# Substitutions in a minibinder against a DUF3168 domain-containing protein

Target, a DUF3168 domain-containing protein: MTLQRLKDLLLTITPSVFHYEPPDGQTGSYLVWAEDGESDAVHADGEKVECAITGTIDYFTTTENDPVVKQIETALDSYDGLAWYMNSIQNEKDTGYIHYEWIFEIDGAEEGEDDG

Starting binder: MRTYRIRLEKFKGNRTIFTFEDGRELRATRSSLPDQIEPGAVFDIPAEGPAAFMRAFRRLRRLLKRLFALR

Modelled complex:
Amino acid sequence: MTLQRLKDLLLTITPSVFHYEPPDGQTGSYLVWAEDGESDAVHADGEKVECAITGTIDYFTTTENDPVVKQIETALDSYDGLAWYMNSIQNEKDTGYIHYEWIFEIDGAEEGEDDG
Amino acid sequence: MRTYRIRLEKFKGNRTIFTFEDGRELRATRSSLPDQIEPGAVFDIPAEGPAAFMRAFRRLRRLLKRLFALR
Repeated sequence: MTLQRLKDLLLTITPSVFHYEPPDGQTGSYLVWAEDGESDAVHADGEKVECAITGTIDYFTTTENDPVVKQIETALDSYDGLAWYMNSIQNEKDTGYIHYEWIFEIDGAEEGEDDG
Repeated sequence: MRTYRIRLEKFKGNRTIFTFEDGRELRATRSSLPDQIEPGAVFDIPAEGPAAFMRAFRRLRRLLKRLFALR
């Protein structure tokens, strides 16, 4: 359950954490996370296939200079085996949301084993 | 296809911090890079978009660790 650790980490910041998409009518600030298909699982002779997962974390808020943004980044920095960068910040004129997007990659060999 | 240029800027705590040409930070775990790679190192990584870039970046880090582990 590699992604369960990411989900749990995000839940320490806000209860509004959704996989893939928010529910209809979601209001207030919220986080969305999603994996992007895994294509870099490499199989070498005699070597165990190790899973690496790439994906996105998206934060939507109407608060200018929202301090939660730094809390998200601090949490991501605390996740050994997770690499990340901020891909974009966009104002969504239709909704009034400020949309932050991070790209992440979790290498299962570096985060430790999980029973998933 | 585009080429992402990143430079190893510094180590901070358990993080290795790279920058893209536009100054944005790319943060990886310190242990994912061999100790022999020093700040100032530059890598050019061809990839078609952010997800492909992250996968290529992972492959580069694993390659470097393997190369220096053979010493």

Every structure and effect reported here was predicted by computation rather than measured.

## The third strand and its surroundings

The first trial changed A to P at position 28. With the starting binder as the template (the best design so far), predicted affinity stayed at baseline. Both residues only grazed target A83, and the substitution was not kept.

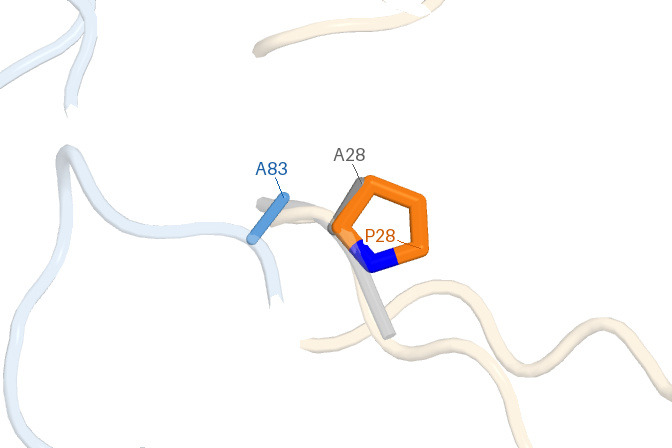
A to P at position 28 beside target A83, with the old side chain gray, the new one orange and target residues blue. In every panel, a dashed line is a polar contact in that particular model; the description keeps to bonds found in a majority of the models.

Swapped into the template, R to H at position 27 boosted predicted binding. Histidine preserved the backbone hydrogen bond to target W84 and the packing against W84 and D77, while a hydrogen bond replaced the salt bridge to D77. Binder R55 also gained a salt bridge to target E38. A compact polar side chain may suit this strand pairing better than a long, flexible one. This design became the template.

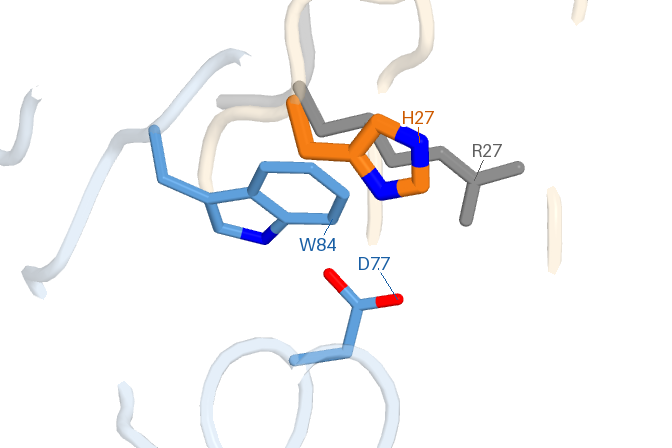
R to H at position 27, with target D77 and W84.

The sequence containing R to K at position 15, F to W at 20, T to I at 29 and R to E at 66 was predicted to bind far more loosely. Salt bridges from position 15 to target D77 and from 66 to target E47 disappeared. Isoleucine traded a hydrogen bond to the target G81 backbone for packing, while tryptophan still lay against target Y85. Lost charge pairing plausibly contributed, but no substitution was isolated.

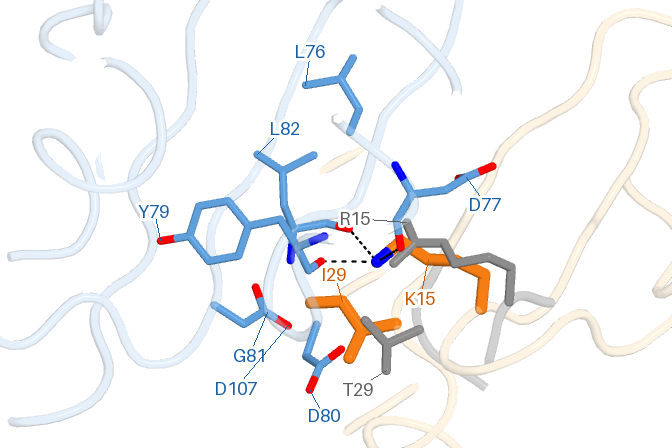
R to K at position 15 and T to I at 29, with target residues including D77, G81 and L82.

According to the prediction, S to A at position 32 made the binder worse at holding the target. Serine had rested against target E110, whereas alanine made no stable contact, and binder T29 lost its hydrogen bond to target G81. A hydroxyl may be useful beside this acidic loop.

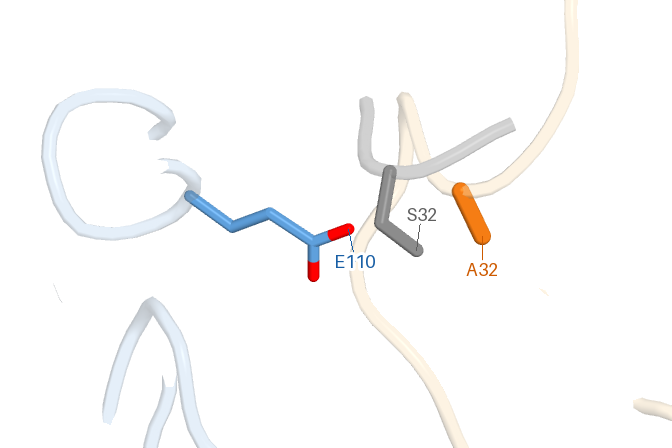
S to A at position 32, with target E110.

## The helix and the second strand

With A to L engineered in at position 51, the target was expected to find the binder an essentially unchanged partner. Leucine packed against target D36, T54 and G55, where alanine had made only glancing contact, but binder R55 stopped packing against target D40. The added contact brought no net benefit, and the template stood.

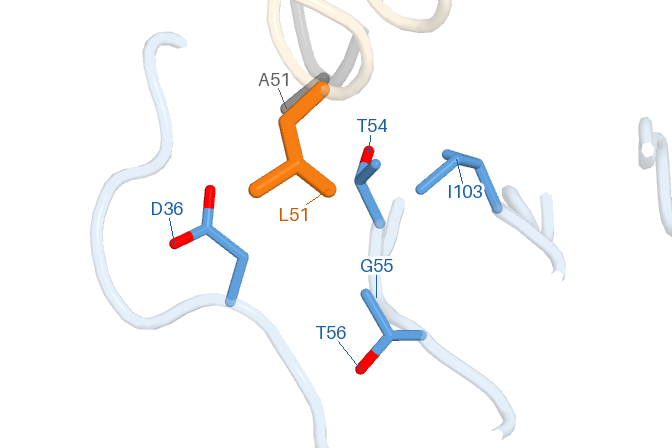
A to L at position 51, with target residues including D36, T54 and G55.

Were T to V adopted at position 16, the target would be held about equally tightly in the model. Neither residue made lasting contact with the target, and threonine stayed.

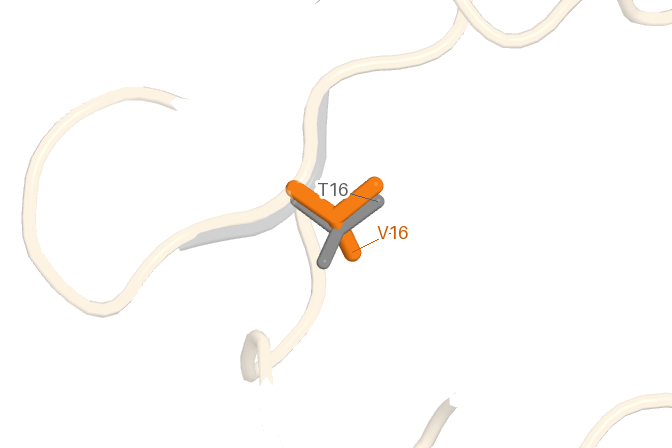
T to V at position 16, with no target residue close enough to be drawn.

Against the template, F to W at position 57 sharply lowered predicted affinity. Phenylalanine had only brushed target A83, and tryptophan made no steady contact. Binder M54, however, lost its packing against target I103 and F104, suggesting that the larger ring disturbed the seating of the helix.

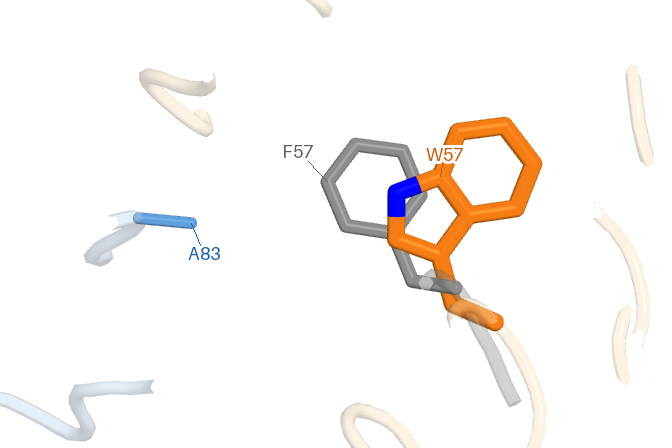
F to W at position 57, with target A83.

## The target's acidic loops and the interface rim

Swapping in T to V at position 19, T to K at 29, S to T at 32 and P to E at 46 did not appreciably alter predicted binding. Lysine gave up the hydrogen bond to target G81 but reached D80 and the backbone of E110 and E113. Threonine at 32 only skimmed E110, and positions 19 and 46 stayed off the interface. None was adopted at this stage.

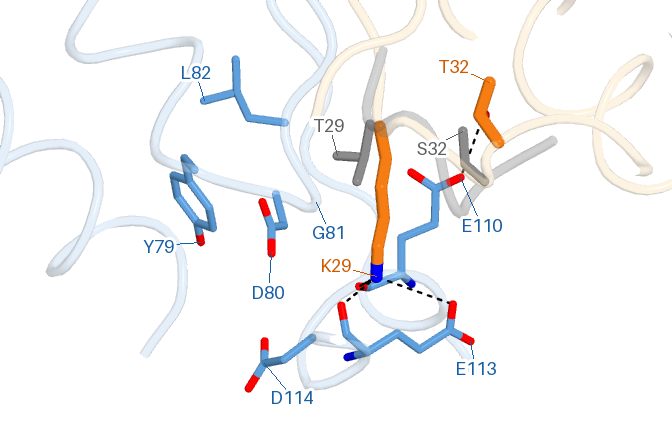
T to K at position 29 and S to T at 32, with target residues including D80, E110 and E113.

The sequence containing Y to W at position 4, K to E at 12, L to F at 60 and R to Q at 71 bound with much the same computed tightness. Tryptophan made marginal contact with target Y85, and the other positions had no stable contact before or after. The template was retained.

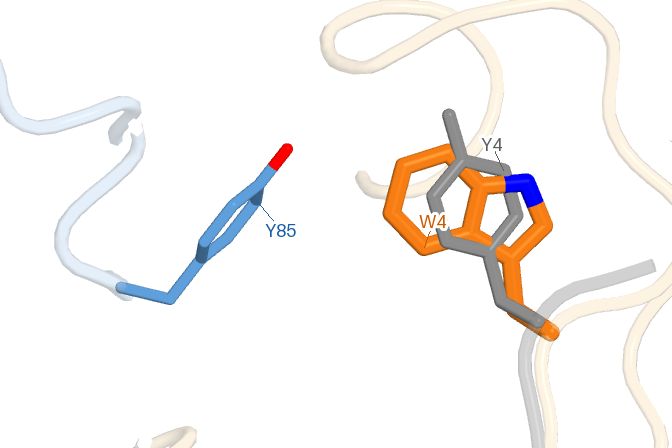
Y to W at position 4, with target Y85.

By the prediction, Y to W at position 4, T to R at 29, P to E at 46 and A to L at 51 together made the binder better at holding the target. Arginine exchanged the hydrogen bond to target G81 for packing on D80 and a salt bridge to E110. Leucine covered target D36, T54, G55 and I103, and neighboring binder P50 gained a backbone hydrogen bond to target Y85. W4 and E46 had little or no contact. Only the arginine had not already appeared in a neutral trial, but the gain may have required the combination. All four substitutions entered the template.

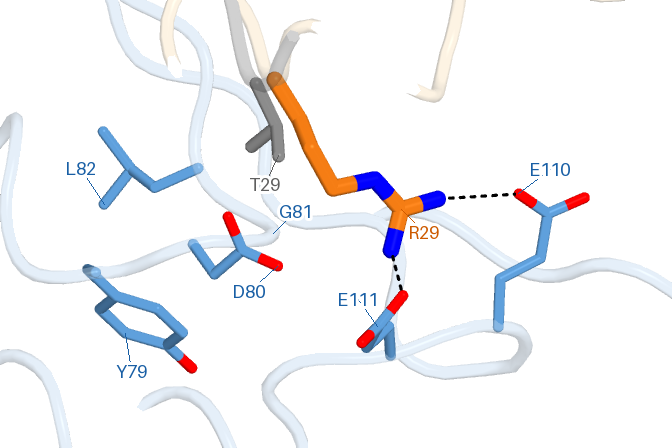
T to R at position 29, with target residues including D80, G81 and E110.

## The surface around target Y85 and I103

With N to E at position 14, F to V at 20, P to G at 50 and R to Y at 58, the target was expected to find the binder a looser partner. Glutamate placed a like charge near target D80, to which asparagine had hydrogen-bonded. Valine no longer reached target Y85, and glycine lost proline's packing against target N87 and I103. Tyrosine formed hydrogen bonds to target E50 and D107 but forfeited the salt bridge to E105. Any of these changes could have contributed.

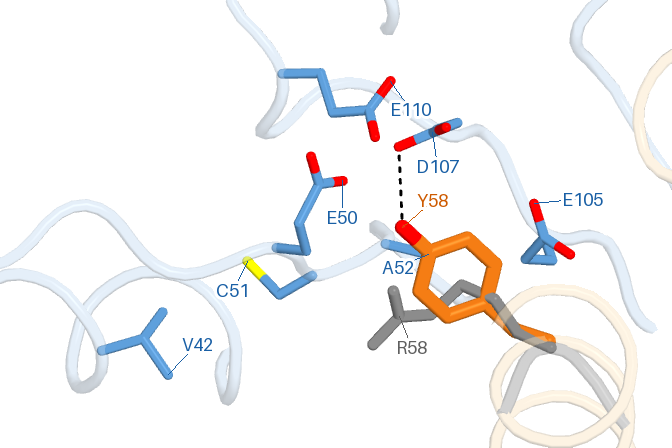
R to Y at position 58, with target residues including E50, E105 and D107.

Should L to V be adopted at position 26, the modelled hold on the target would be about as tight. Valine still packed against target Y85, so a smaller hydrophobic side chain apparently sufficed, although binder R29 lost its salt bridge to target E110. Leucine was kept.

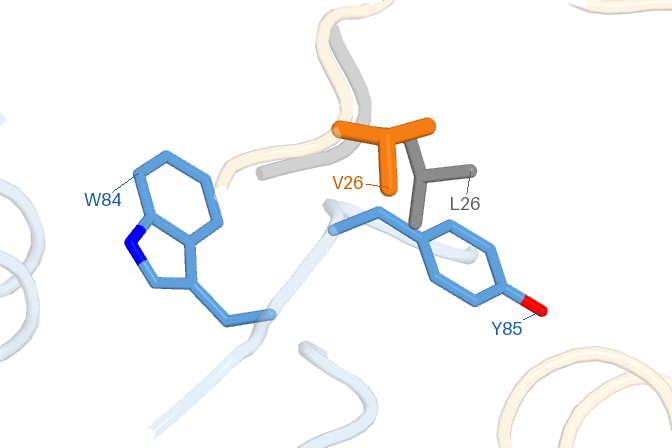
L to V at position 26, with target W84 and Y85.

Relative to the template, L to S at position 51 greatly lowered predicted affinity. Leucine's packing shrank to a faint contact with target D36, and binder P50 lost its hold on target Y85 and N87. Since alanine had served in an earlier template, size alone seemed an insufficient explanation. A polar side chain may be poorly accommodated here, or the newer template may have depended more on leucine.

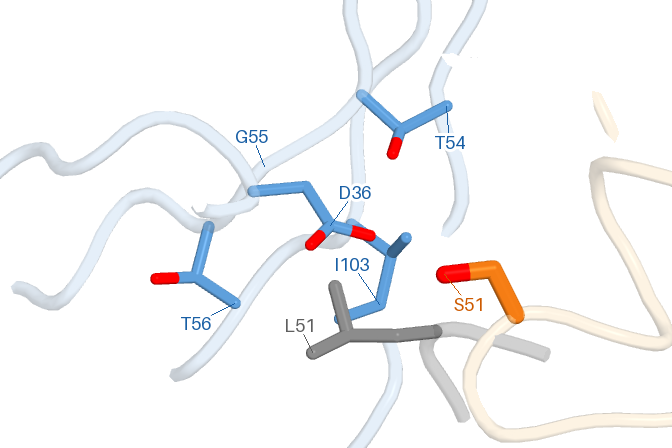
L to S at position 51, with target residues including D36, T54 and I103.

Swapped in together, L to Q at position 51, F to A at 53, M to Q at 54 and R to M at 58 impaired predicted binding. The binder shifted, and Q51 left leucine's patch to hydrogen-bond with target N87. Position 53 lost target Y85, while Q54 retained only Y85 from methionine's broad footprint. M58 packed against target A83 to Y85 and E105 but could not form a salt bridge. The loss probably reflected a less hydrophobic helix face, though the individual effects were not separated.

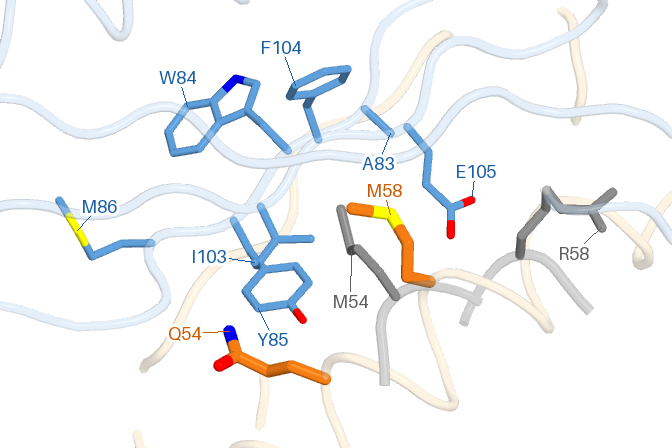
R to M at position 58 and M to Q at 54, with target residues including Y85, I103 and E105.

## Charged and hydrophobic contacts across the interface

The sequence containing R to P at position 15, R to Q at 24, R to Q at 29 and R to H at 62 was predicted to bind much more loosely. It could not be placed reliably on the target, so its contacts were unknown. In the template, R15, R29 and R62 had formed salt bridges to target D77, E110 and E50, respectively, and R24 had hydrogen-bonded to the target M86 backbone. Removing so much positive charge opposite an acidic surface was a likely cause, and proline may also have distorted the strand.

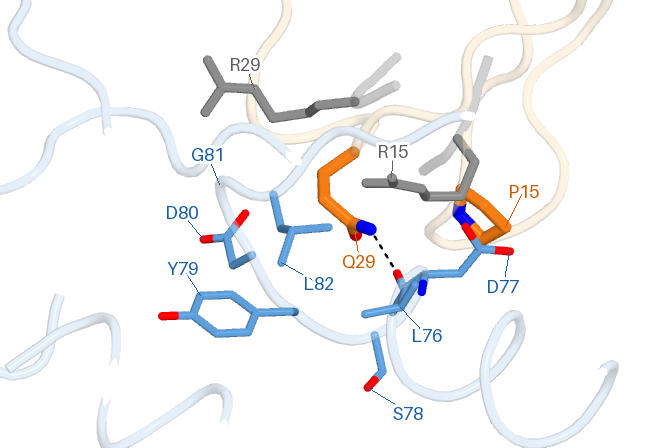
R to Q at position 29 and R to P at 15, with target residues including D77, D80 and L82.

According to the prediction, L to D at position 26 made the binder far worse at holding the target. No dependable binding arrangement emerged. Leucine and valine had both packed against target Y85, which suggested that this site tolerated a smaller side chain but not a carboxylate, which is costly to bury.

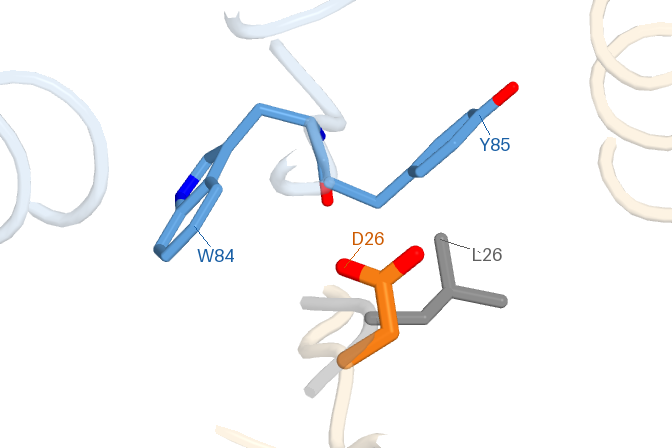
L to D at position 26, with target W84 and Y85.

With R to A at position 15, E to M at 25, P to W at 50 and L to N at 51, the target was expected to find the binder a much looser partner. The placement was again too uncertain to assign contacts. Alanine could not supply the salt bridge to target D77, and tryptophan added bulk where proline had fitted against target N87 and I103. Asparagine put a polar group on leucine's patch, whereas E25 had scarcely touched the target. The result agreed with that for serine at 51 but did not isolate a cause.

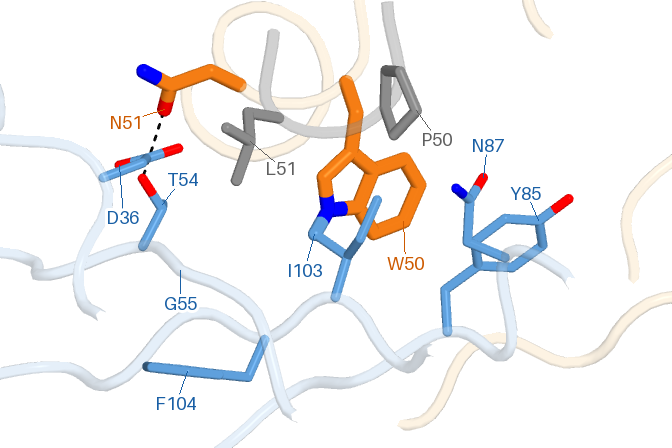
L to N at position 51 and P to W at 50, with target residues including D36, N87 and I103.

## The complete interface

The best design was that of the tenth trial, carrying W4, H27, R29, E46 and L51. It had a confidently modelled interface and was predicted to bind better than the starting binder.

Final binder: MRTWRIRLEKFKGNRTIFTFEDGRELHARRSSLPDQIEPGAVFDIEAEGPLAFMRAFRRLRRLLKRLFALR

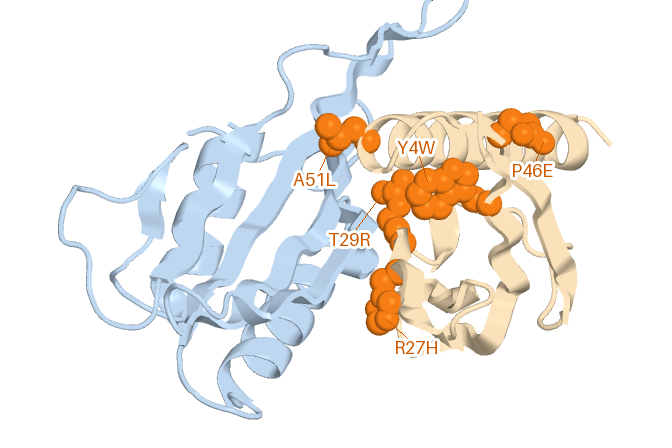
The final complex, with the target pale blue, the binder pale orange and side chains that differ from the start as orange spheres.

The predictions favored a binder that paired a strand with the target at W84, with histidine preferred to arginine at binder position 27. They also favored a hydrophobic face against the target surface around Y85 and I103, formed by binder F20, L26, P50, L51, F53 and M54. Leucine or valine served at 26, and position 51 appeared to need a nonpolar residue.

Around this center, the favored design met the target's acidic residues with arginines: binder R15 with target D77, R29 with E110, R55 with D36, R58 and R61 with E105, and R62 with E50. Evidence for these pairings came from the modelled contacts and grouped substitutions, so their individual worth remained uncertain. Binder positions 4, 12, 16, 19, 28, 46, 60 and 71 tolerated the changes tried. The predictions argued against aspartate at 26, serine at 51, tryptophan at 57, alanine at 32, and the removal of several interface arginines at once.